Scientist: The target is the protein component of ribonuclease P from Actinomycetes.

Target sequence: MLPAAGRLTRSQDFGLVVRRGRRAGRPRLVVHAMIPVQPTLDAESKVGFVVSKAVGNSVVRHRVSRRLRHVLRDRLASLPSGSSLVVRALPPAATASSAELAEDVDAALRRLVR

Starting minibinder: DEEELLNLFIAAMESEAGYKELENKLKSSPSLRKLLREAADNENSAFGKYIKRIKDPDERDMFETIFYIMVDKFENQ

Backbone model:
């Protein structure tokens, strides 16, 4: 489970990342990322998730959210310190395995972390 | 109406002040929240039509992500 310190929680933080961040679109998800130019040694990277009703009913949405939190938990430490991410699930995420979601996240991060 | 709400979302893309105004209006207006929920369920709404006209993928993804953040936030209100 992704700890509370690794989660974006404030609505204005979501808006900032989406407006000011770079974007990478994948088949099952979109990643918005603000990667600091000069990483802060003590700043923890954070991720927020958007899994809307377009993905499915509440059971499907909870399952997709849980899988994405799991996938991102293991990847936040590898990001430059102080990075902020917003990950939005797309309708194909509803039938995706955790491995397929991880594939999309890794491809997105390869594009964004440069 | 739908166009008022759409204009609030467009402003939210442009600035933090616009984003806060969108949020505040949705908090204070049950009619705008109802329109938001209806827009989320209807691809032929003013919102769905606007989204289809956005040609730049970065702009479209920004709009849709902000849209679904608000849909999620106000889903049960």
């Amino acid at each position: 489970m992704l700890p509370a310190a690794g989660r974006l929680t404030r609505s204005q933080d979501f808006g900032l990342v989406v407006r000011r961040g770079r974007r990478a679109g994948r088949p099952r998800l979109v990643v918005h990322a603000m990667i600091p130019v000069q990483p802060t040694l003590d700043a923890e990277s954070k991720v927020g998730f958007v899994v809307s009703k377009a993905v499915g009913n509440s059971v499907v949405r909870h399952r997709v959210s849980r899988r994405l939190r799991h996938v991102l938990r293991d990847r936040l430490a590898s990001l430059p310190s102080g990075s902020s991410l917003v990950v939005r699930a797309l309708p194909p995420a509803a039938t995706a395995s955790s491995a397929e979601l991880a594939e999309d996240v890794d491809a997105a991060l390869r594009r964004l972390v440069r | 109406d739908e166009e008022e709400l759409l204009n609030l979302f467009i402003a939210a893309m442009e600035s933090e002040a616009g984003y806060k105004e969108l949020e505040n209006k949705l908090k204070s207006s049950p009619s705008l929240r109802k329109l938001l929920r209806e827009a989320a369920d209807n691809e032929n709404s003013a919102f769905g039509k606007y989204i289809k006209r956005i040609k730049d993928p970065d702009e479209r993804d920004m709009f849709e992500t902000i849209f679904y953040i608000m849909v999620d936030k106000f889903e049960n209100q």

Colleague: All structures and outcomes here are computed by a prediction model rather than measured.

Scientist: For binding, is alanine in place of the binder's Lys34 an upgrade or a downgrade?

Colleague: Neither; a predicted sideways move. This position in helix 3 has no lasting contact with the target as either residue, so the starting design remains the running best.

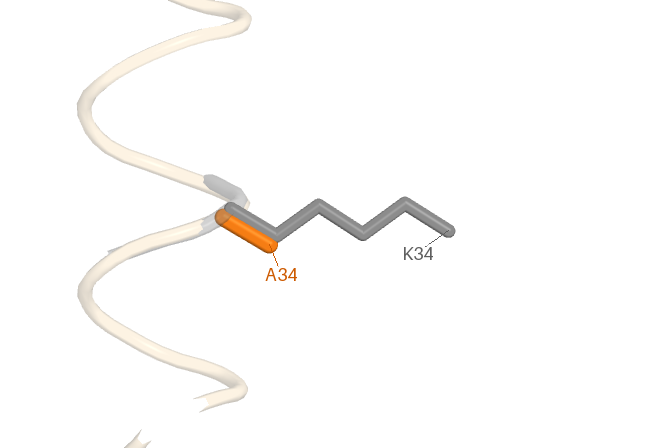
Alanine in place of Lys34, with the old side chain gray and the new one orange; target residues, blue in these close-ups, are too distant to appear. Throughout, dashed lines are the polar contacts of just the one model drawn; some don't hold up in repeat predictions, and the text doesn't count them.

Scientist: How would glutamate in place of Lys73, in the binder's helix 5, change the interaction?

Colleague: It likely wouldn't. Lysine only grazes the target's Ser11, and glutamate hydrogen-bonds to it. That bond brings no clear predicted gain, so the mutation is left behind.

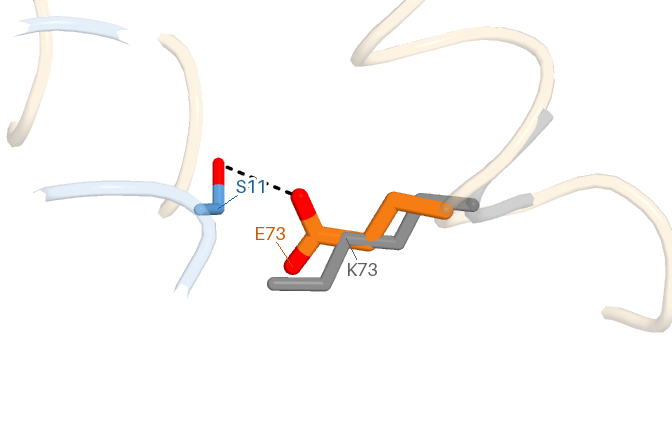
Glutamate in place of Lys73, with the target's Ser11.

Scientist: With leucine in place of Glu75, would the binder hold on more firmly?

Colleague: No, less firmly, the model predicts. Glu75, in a loop after helix 5, forms a salt bridge with the target's Arg61. Uncharged leucine cannot, and finds no stable partner. The binder's Asp61 and Ile69 also lose contact with the target's Arg23 and Val50, respectively.

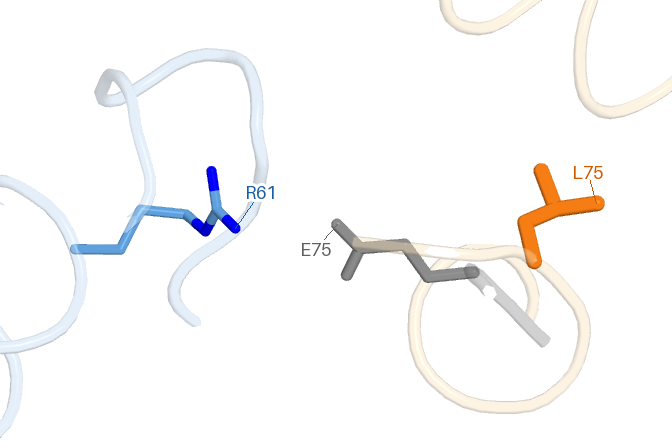
Leucine in place of Glu75, with the target's Arg61.

Scientist: Judge threonine in place of that same Glu75: does binding drop?

Colleague: Yes, predicted binding drops. Threonine is polar, but short and neutral, and it too loses the bridge to the target's Arg61. Together these variants suggest that negative charge helps here, and Glu75 stays.

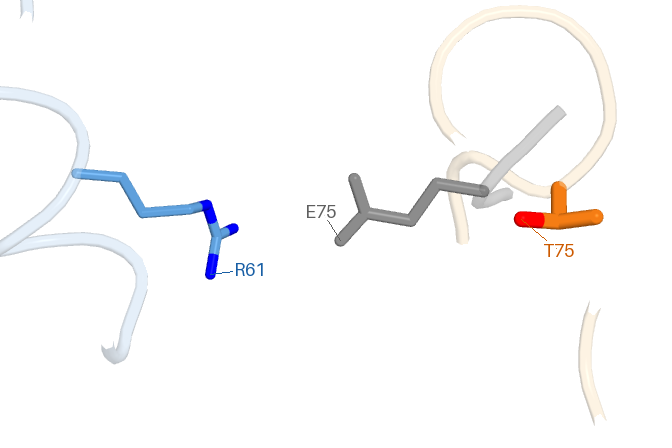
Threonine in place of Glu75, with the target's Arg61.

Scientist: Summarise the consequence of tryptophan in place of Glu16, in the binder's helix 2.

Colleague: Sharply reduced binding is predicted. Glutamate brushes the target's Gln12 and Arg19. Tryptophan rests against Gln12, but the binder's Ile69 comes away from the target's Val50. The bulky ring may disturb how the binder sits, and an acid near arginine is lost too.

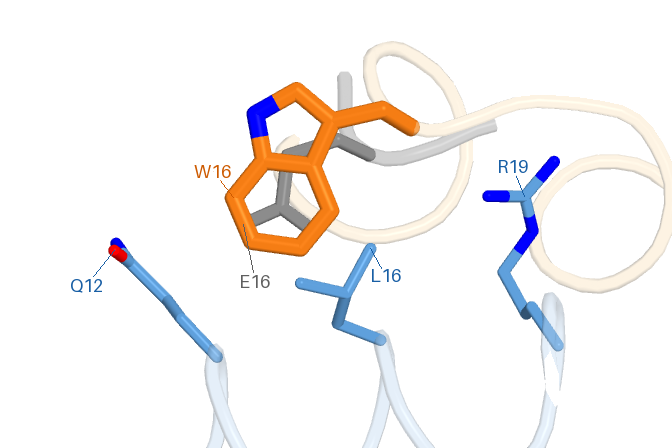
Tryptophan in place of Glu16, with the target's Gln12, Leu16 and Arg19.

Scientist: Is leucine in place of Tyr19, also in helix 2, likely to strengthen binding?

Colleague: No, it probably weakens it. Tyrosine lies against Ser11, Gln12 and Gly15 on a target helix, hydrogen-bonding to both the side chain and backbone of Ser11. Leucine, shorter and without a hydroxyl, only skims that surface. Both reach and hydrogen bonding seem to matter, so Tyr19 stays.

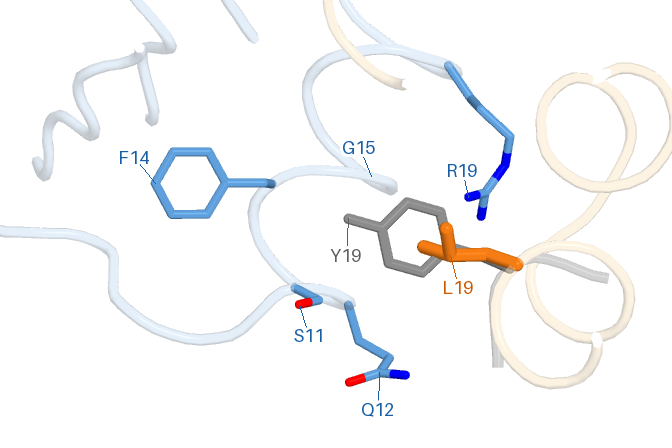
Leucine in place of Tyr19, with the target's Ser11, Gln12, Gly15 and Arg19.

Scientist: Is tyrosine in place of Thr65, in the binder's helix 5, an upgrade or a downgrade?

Colleague: A large predicted downgrade. Threonine nestles among the target's Val18, His32 and Arg88, hydrogen-bonding to the histidine and arginine. With tyrosine, the model cannot place the binder reliably. The ring is probably too big for this site, though there are no trustworthy contacts to inspect.

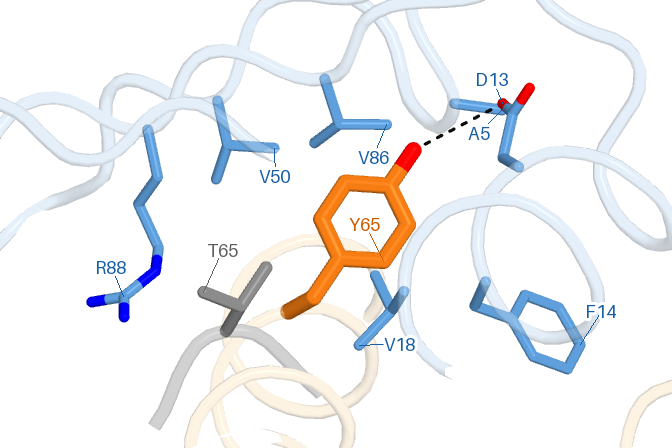
Tyrosine in place of Thr65, with target residues including Phe14, Val18, Val50 and Arg88.

Scientist: How would glutamine in place of Pro57, in the same helix, change the interaction?

Colleague: It likely wouldn't. Proline's slight contact with the target's Arg23 disappears, as do the salt bridges to that arginine from the binder's Asp58 and Asp61. The unchanged prediction hints that those bridges are dispensable. The starting design is still the running best.

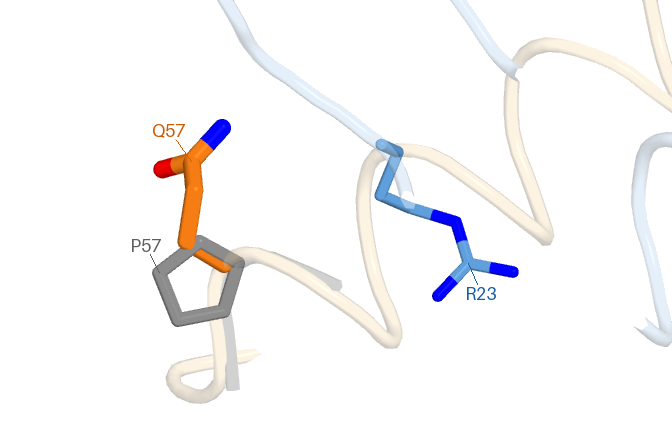
Glutamine in place of Pro57, with the target's Arg23.

Scientist: With isoleucine in place of Asp72, further along helix 5, would the binder hold on more firmly?

Colleague: Yes, more firmly, by prediction. Aspartate hardly reaches the target's Val51 and Ser52, whereas isoleucine settles against Val50 and Ser52. A branched hydrophobic side chain plausibly suits this valine-rich patch better than a charge. The binder's Glu75 loses its bridge to the target's Arg61, so that bridge is not indispensable. This variant becomes the running best.

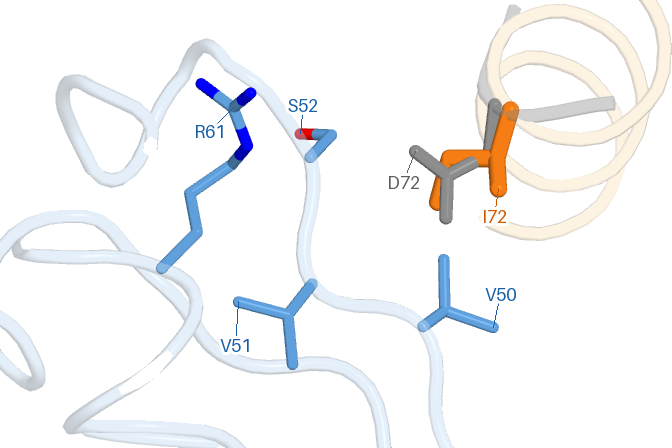
Isoleucine in place of Asp72, with the target's Val50, Val51, Ser52 and Arg61.

Scientist: Judge valine in place of Ala40, in the binder's helix 3: does binding drop?

Colleague: No, it holds steady in the model. Alanine is only marginally in touch with the target's Lys53, and valine makes no persistent contact. Little seems at stake, and Ala40 stays.

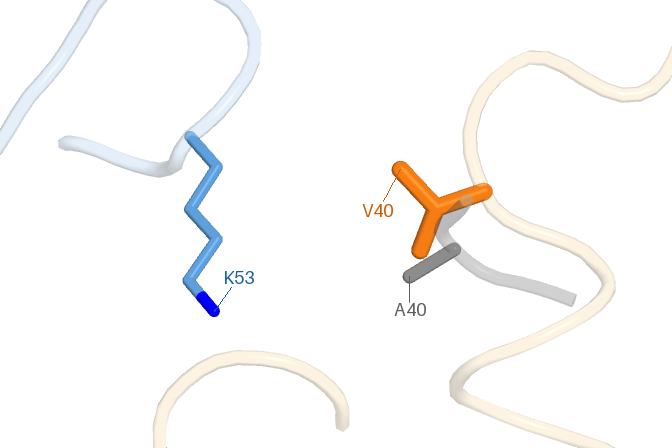
Valine in place of Ala40, with the target's Lys53.

Scientist: Summarise the consequence of aspartate in place of Tyr68, in the binder's helix 5.

Colleague: Enhanced binding is predicted. Tyrosine leans on the target's Ser52 and Ala54. Aspartate gives up Ala54, but hydrogen-bonds to Ser52 and lies against Arg88, and the binder's Glu75 regains its salt bridge. A small acid probably complements these polar, positive surroundings better than a ring. Asp68 joins Ile72 in the running best.

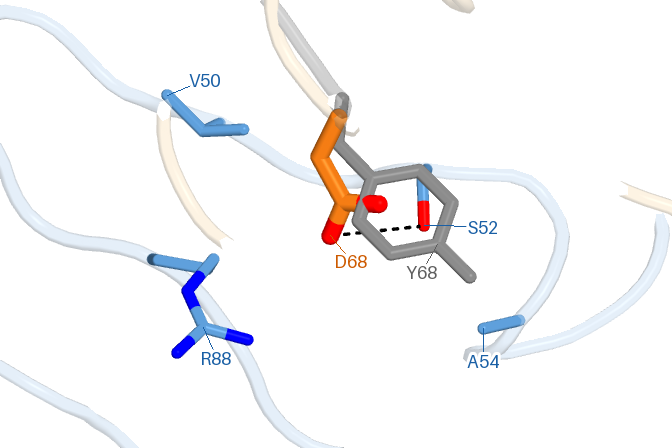
Aspartate in place of Tyr68, with the target's Val50, Ser52, Ala54 and Arg88.

Scientist: Is alanine in place of Val71, in that helix too, likely to strengthen binding?

Colleague: No, probably neutral. Although it neighbours the binder's Ile72, neither valine nor alanine here engages the target consistently. Val71 stays.

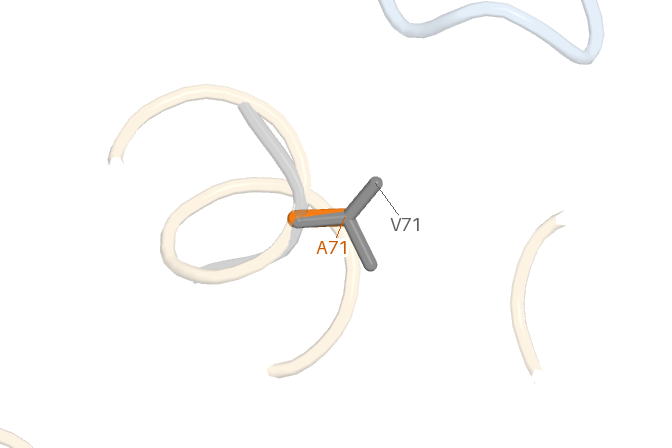
Alanine in place of Val71, with no target residue near enough to draw.

Scientist: Is tryptophan in place of the binder's Ile72 an upgrade or a downgrade?

Colleague: A large predicted downgrade. Isoleucine now covers the target's Val50, Val51 and Ser52. Tryptophan keeps the valines but trades Ser52 for Arg61, and the binder's Tyr19 loses its packing and side-chain hydrogen bond with the target's Ser11. The ring may shift the whole binder, which suggests that size matters here as well as hydrophobicity. Ile72 stays.

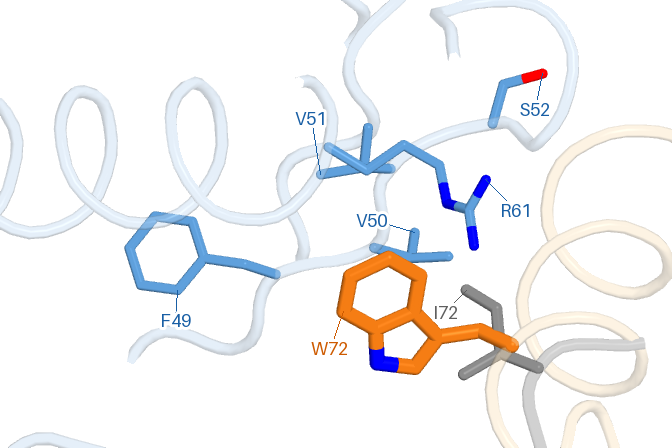
Tryptophan in place of Ile72, with the target's Phe49, Val50, Val51, Ser52 and Arg61.

Scientist: How would three binder mutations together change the interaction: asparagine in place of Lys20, lysine in place of Met62 and leucine in place of Phe67?

Colleague: They are predicted to strengthen it. In helix 2, Asn20 hydrogen-bonds to the target's Gln12, which lysine only brushed. In helix 5, Lys62 lies against the target's Val18 and Arg19 as methionine did, presumably using its long carbon chain, while position 67 has no regular target contact before or after. The binder's Asp41 loses its salt bridge to the target's Lys53. No mutation can be credited alone, and all three enter the running best.

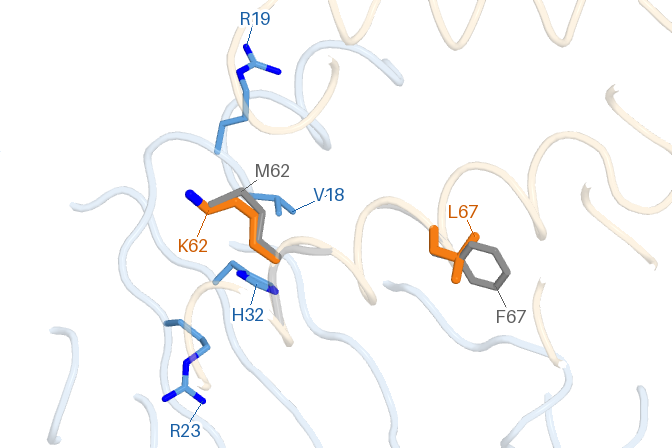
Lysine in place of Met62 and leucine in place of Phe67, with the target's Val18, Arg19, Arg23 and His32.

Scientist: With asparagine in place of Asp61, in helix 5, would the binder hold on more firmly?

Colleague: No, about as firmly as before, in the prediction. Neutral asparagine keeps contact with the target's Val30 but drops the salt bridges to Arg23 and Arg88. The binder's Lys62 gains contact with that Arg23, while its Asn20 loses the bond to the target's Gln12. The contacts don't explain why these losses cost so little. Asp61 stays.

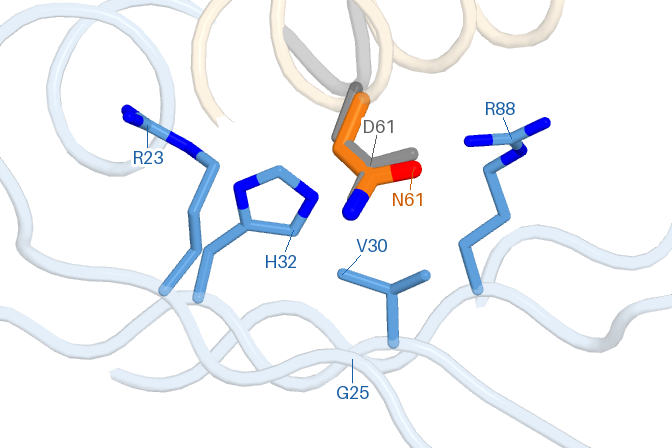
Asparagine in place of Asp61, with the target's Arg23, Val30, His32 and Arg88.

Scientist: Judge glycine in place of the binder's Asn44: does binding drop?

Colleague: No, it is expected to hold steady. Glycine can make a loop more flexible, but neither residue at this loop position maintains contact with the target. Asn44 stays.

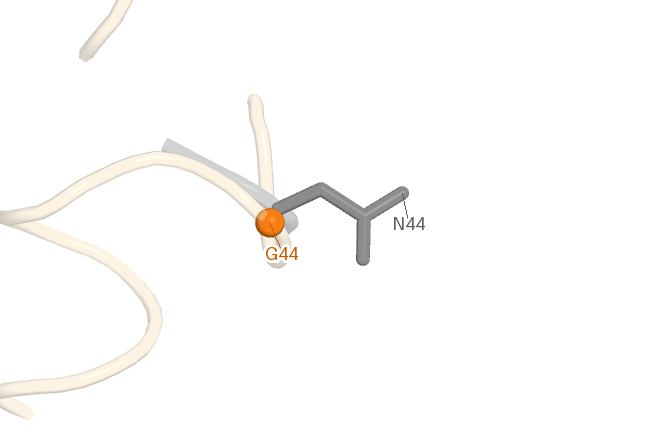
Glycine in place of Asn44, with no target residue near enough to draw.

Scientist: Which design is best overall?

Colleague: The one carrying Asn20, Lys62, Leu67, Asp68 and Ile72. Its predicted binding is far better than the starting design's, and its interface is modelled with confidence.

Final sequence: DEEELLNLFIAAMESEAGYNELENKLKSSPSLRKLLREAADNENSAFGKYIKRIKDPDERDKFETILDIMVIKFENQ

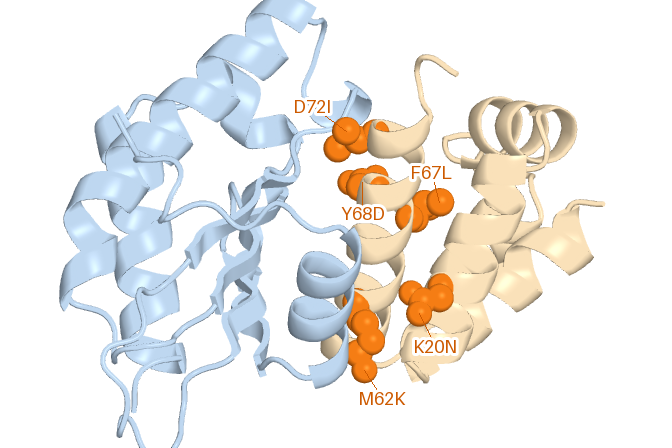
The final complex, with the target pale blue, the binder pale orange and side chains that differ from the start as orange spheres.

Scientist: What does this target want from a binder?

Colleague: The predictions favor an interface carried by helices 2 and 5. In helix 2, they favor Tyr19 for its ring and hydroxyl at the target's Ser11, supported by hydrogen bonds from the binder's Asn20 and Glu23.

In helix 5, they favor small, polar Thr65 by the target's His32 and Arg88, and a short acid at 68, which in the final design hydrogen-bonds to Ser52 and forms a salt bridge with Arg88. A mid-sized hydrophobic residue at 72 suits the target's Val50 and Val51. The binder's Ile66 and Ile69 add nonpolar contacts, though neither is varied here. Beyond the helix, glutamate at 75, facing the target's Arg61, is preferred to leucine or threonine.

The predictions argue most strongly against bulky aromatics at binder positions 16, 65 and 72. Salt bridges to the target's Arg23 appear optional, and single mutations at positions with little target contact, such as 34, 40, 44 and 71, bring no clear predicted gain.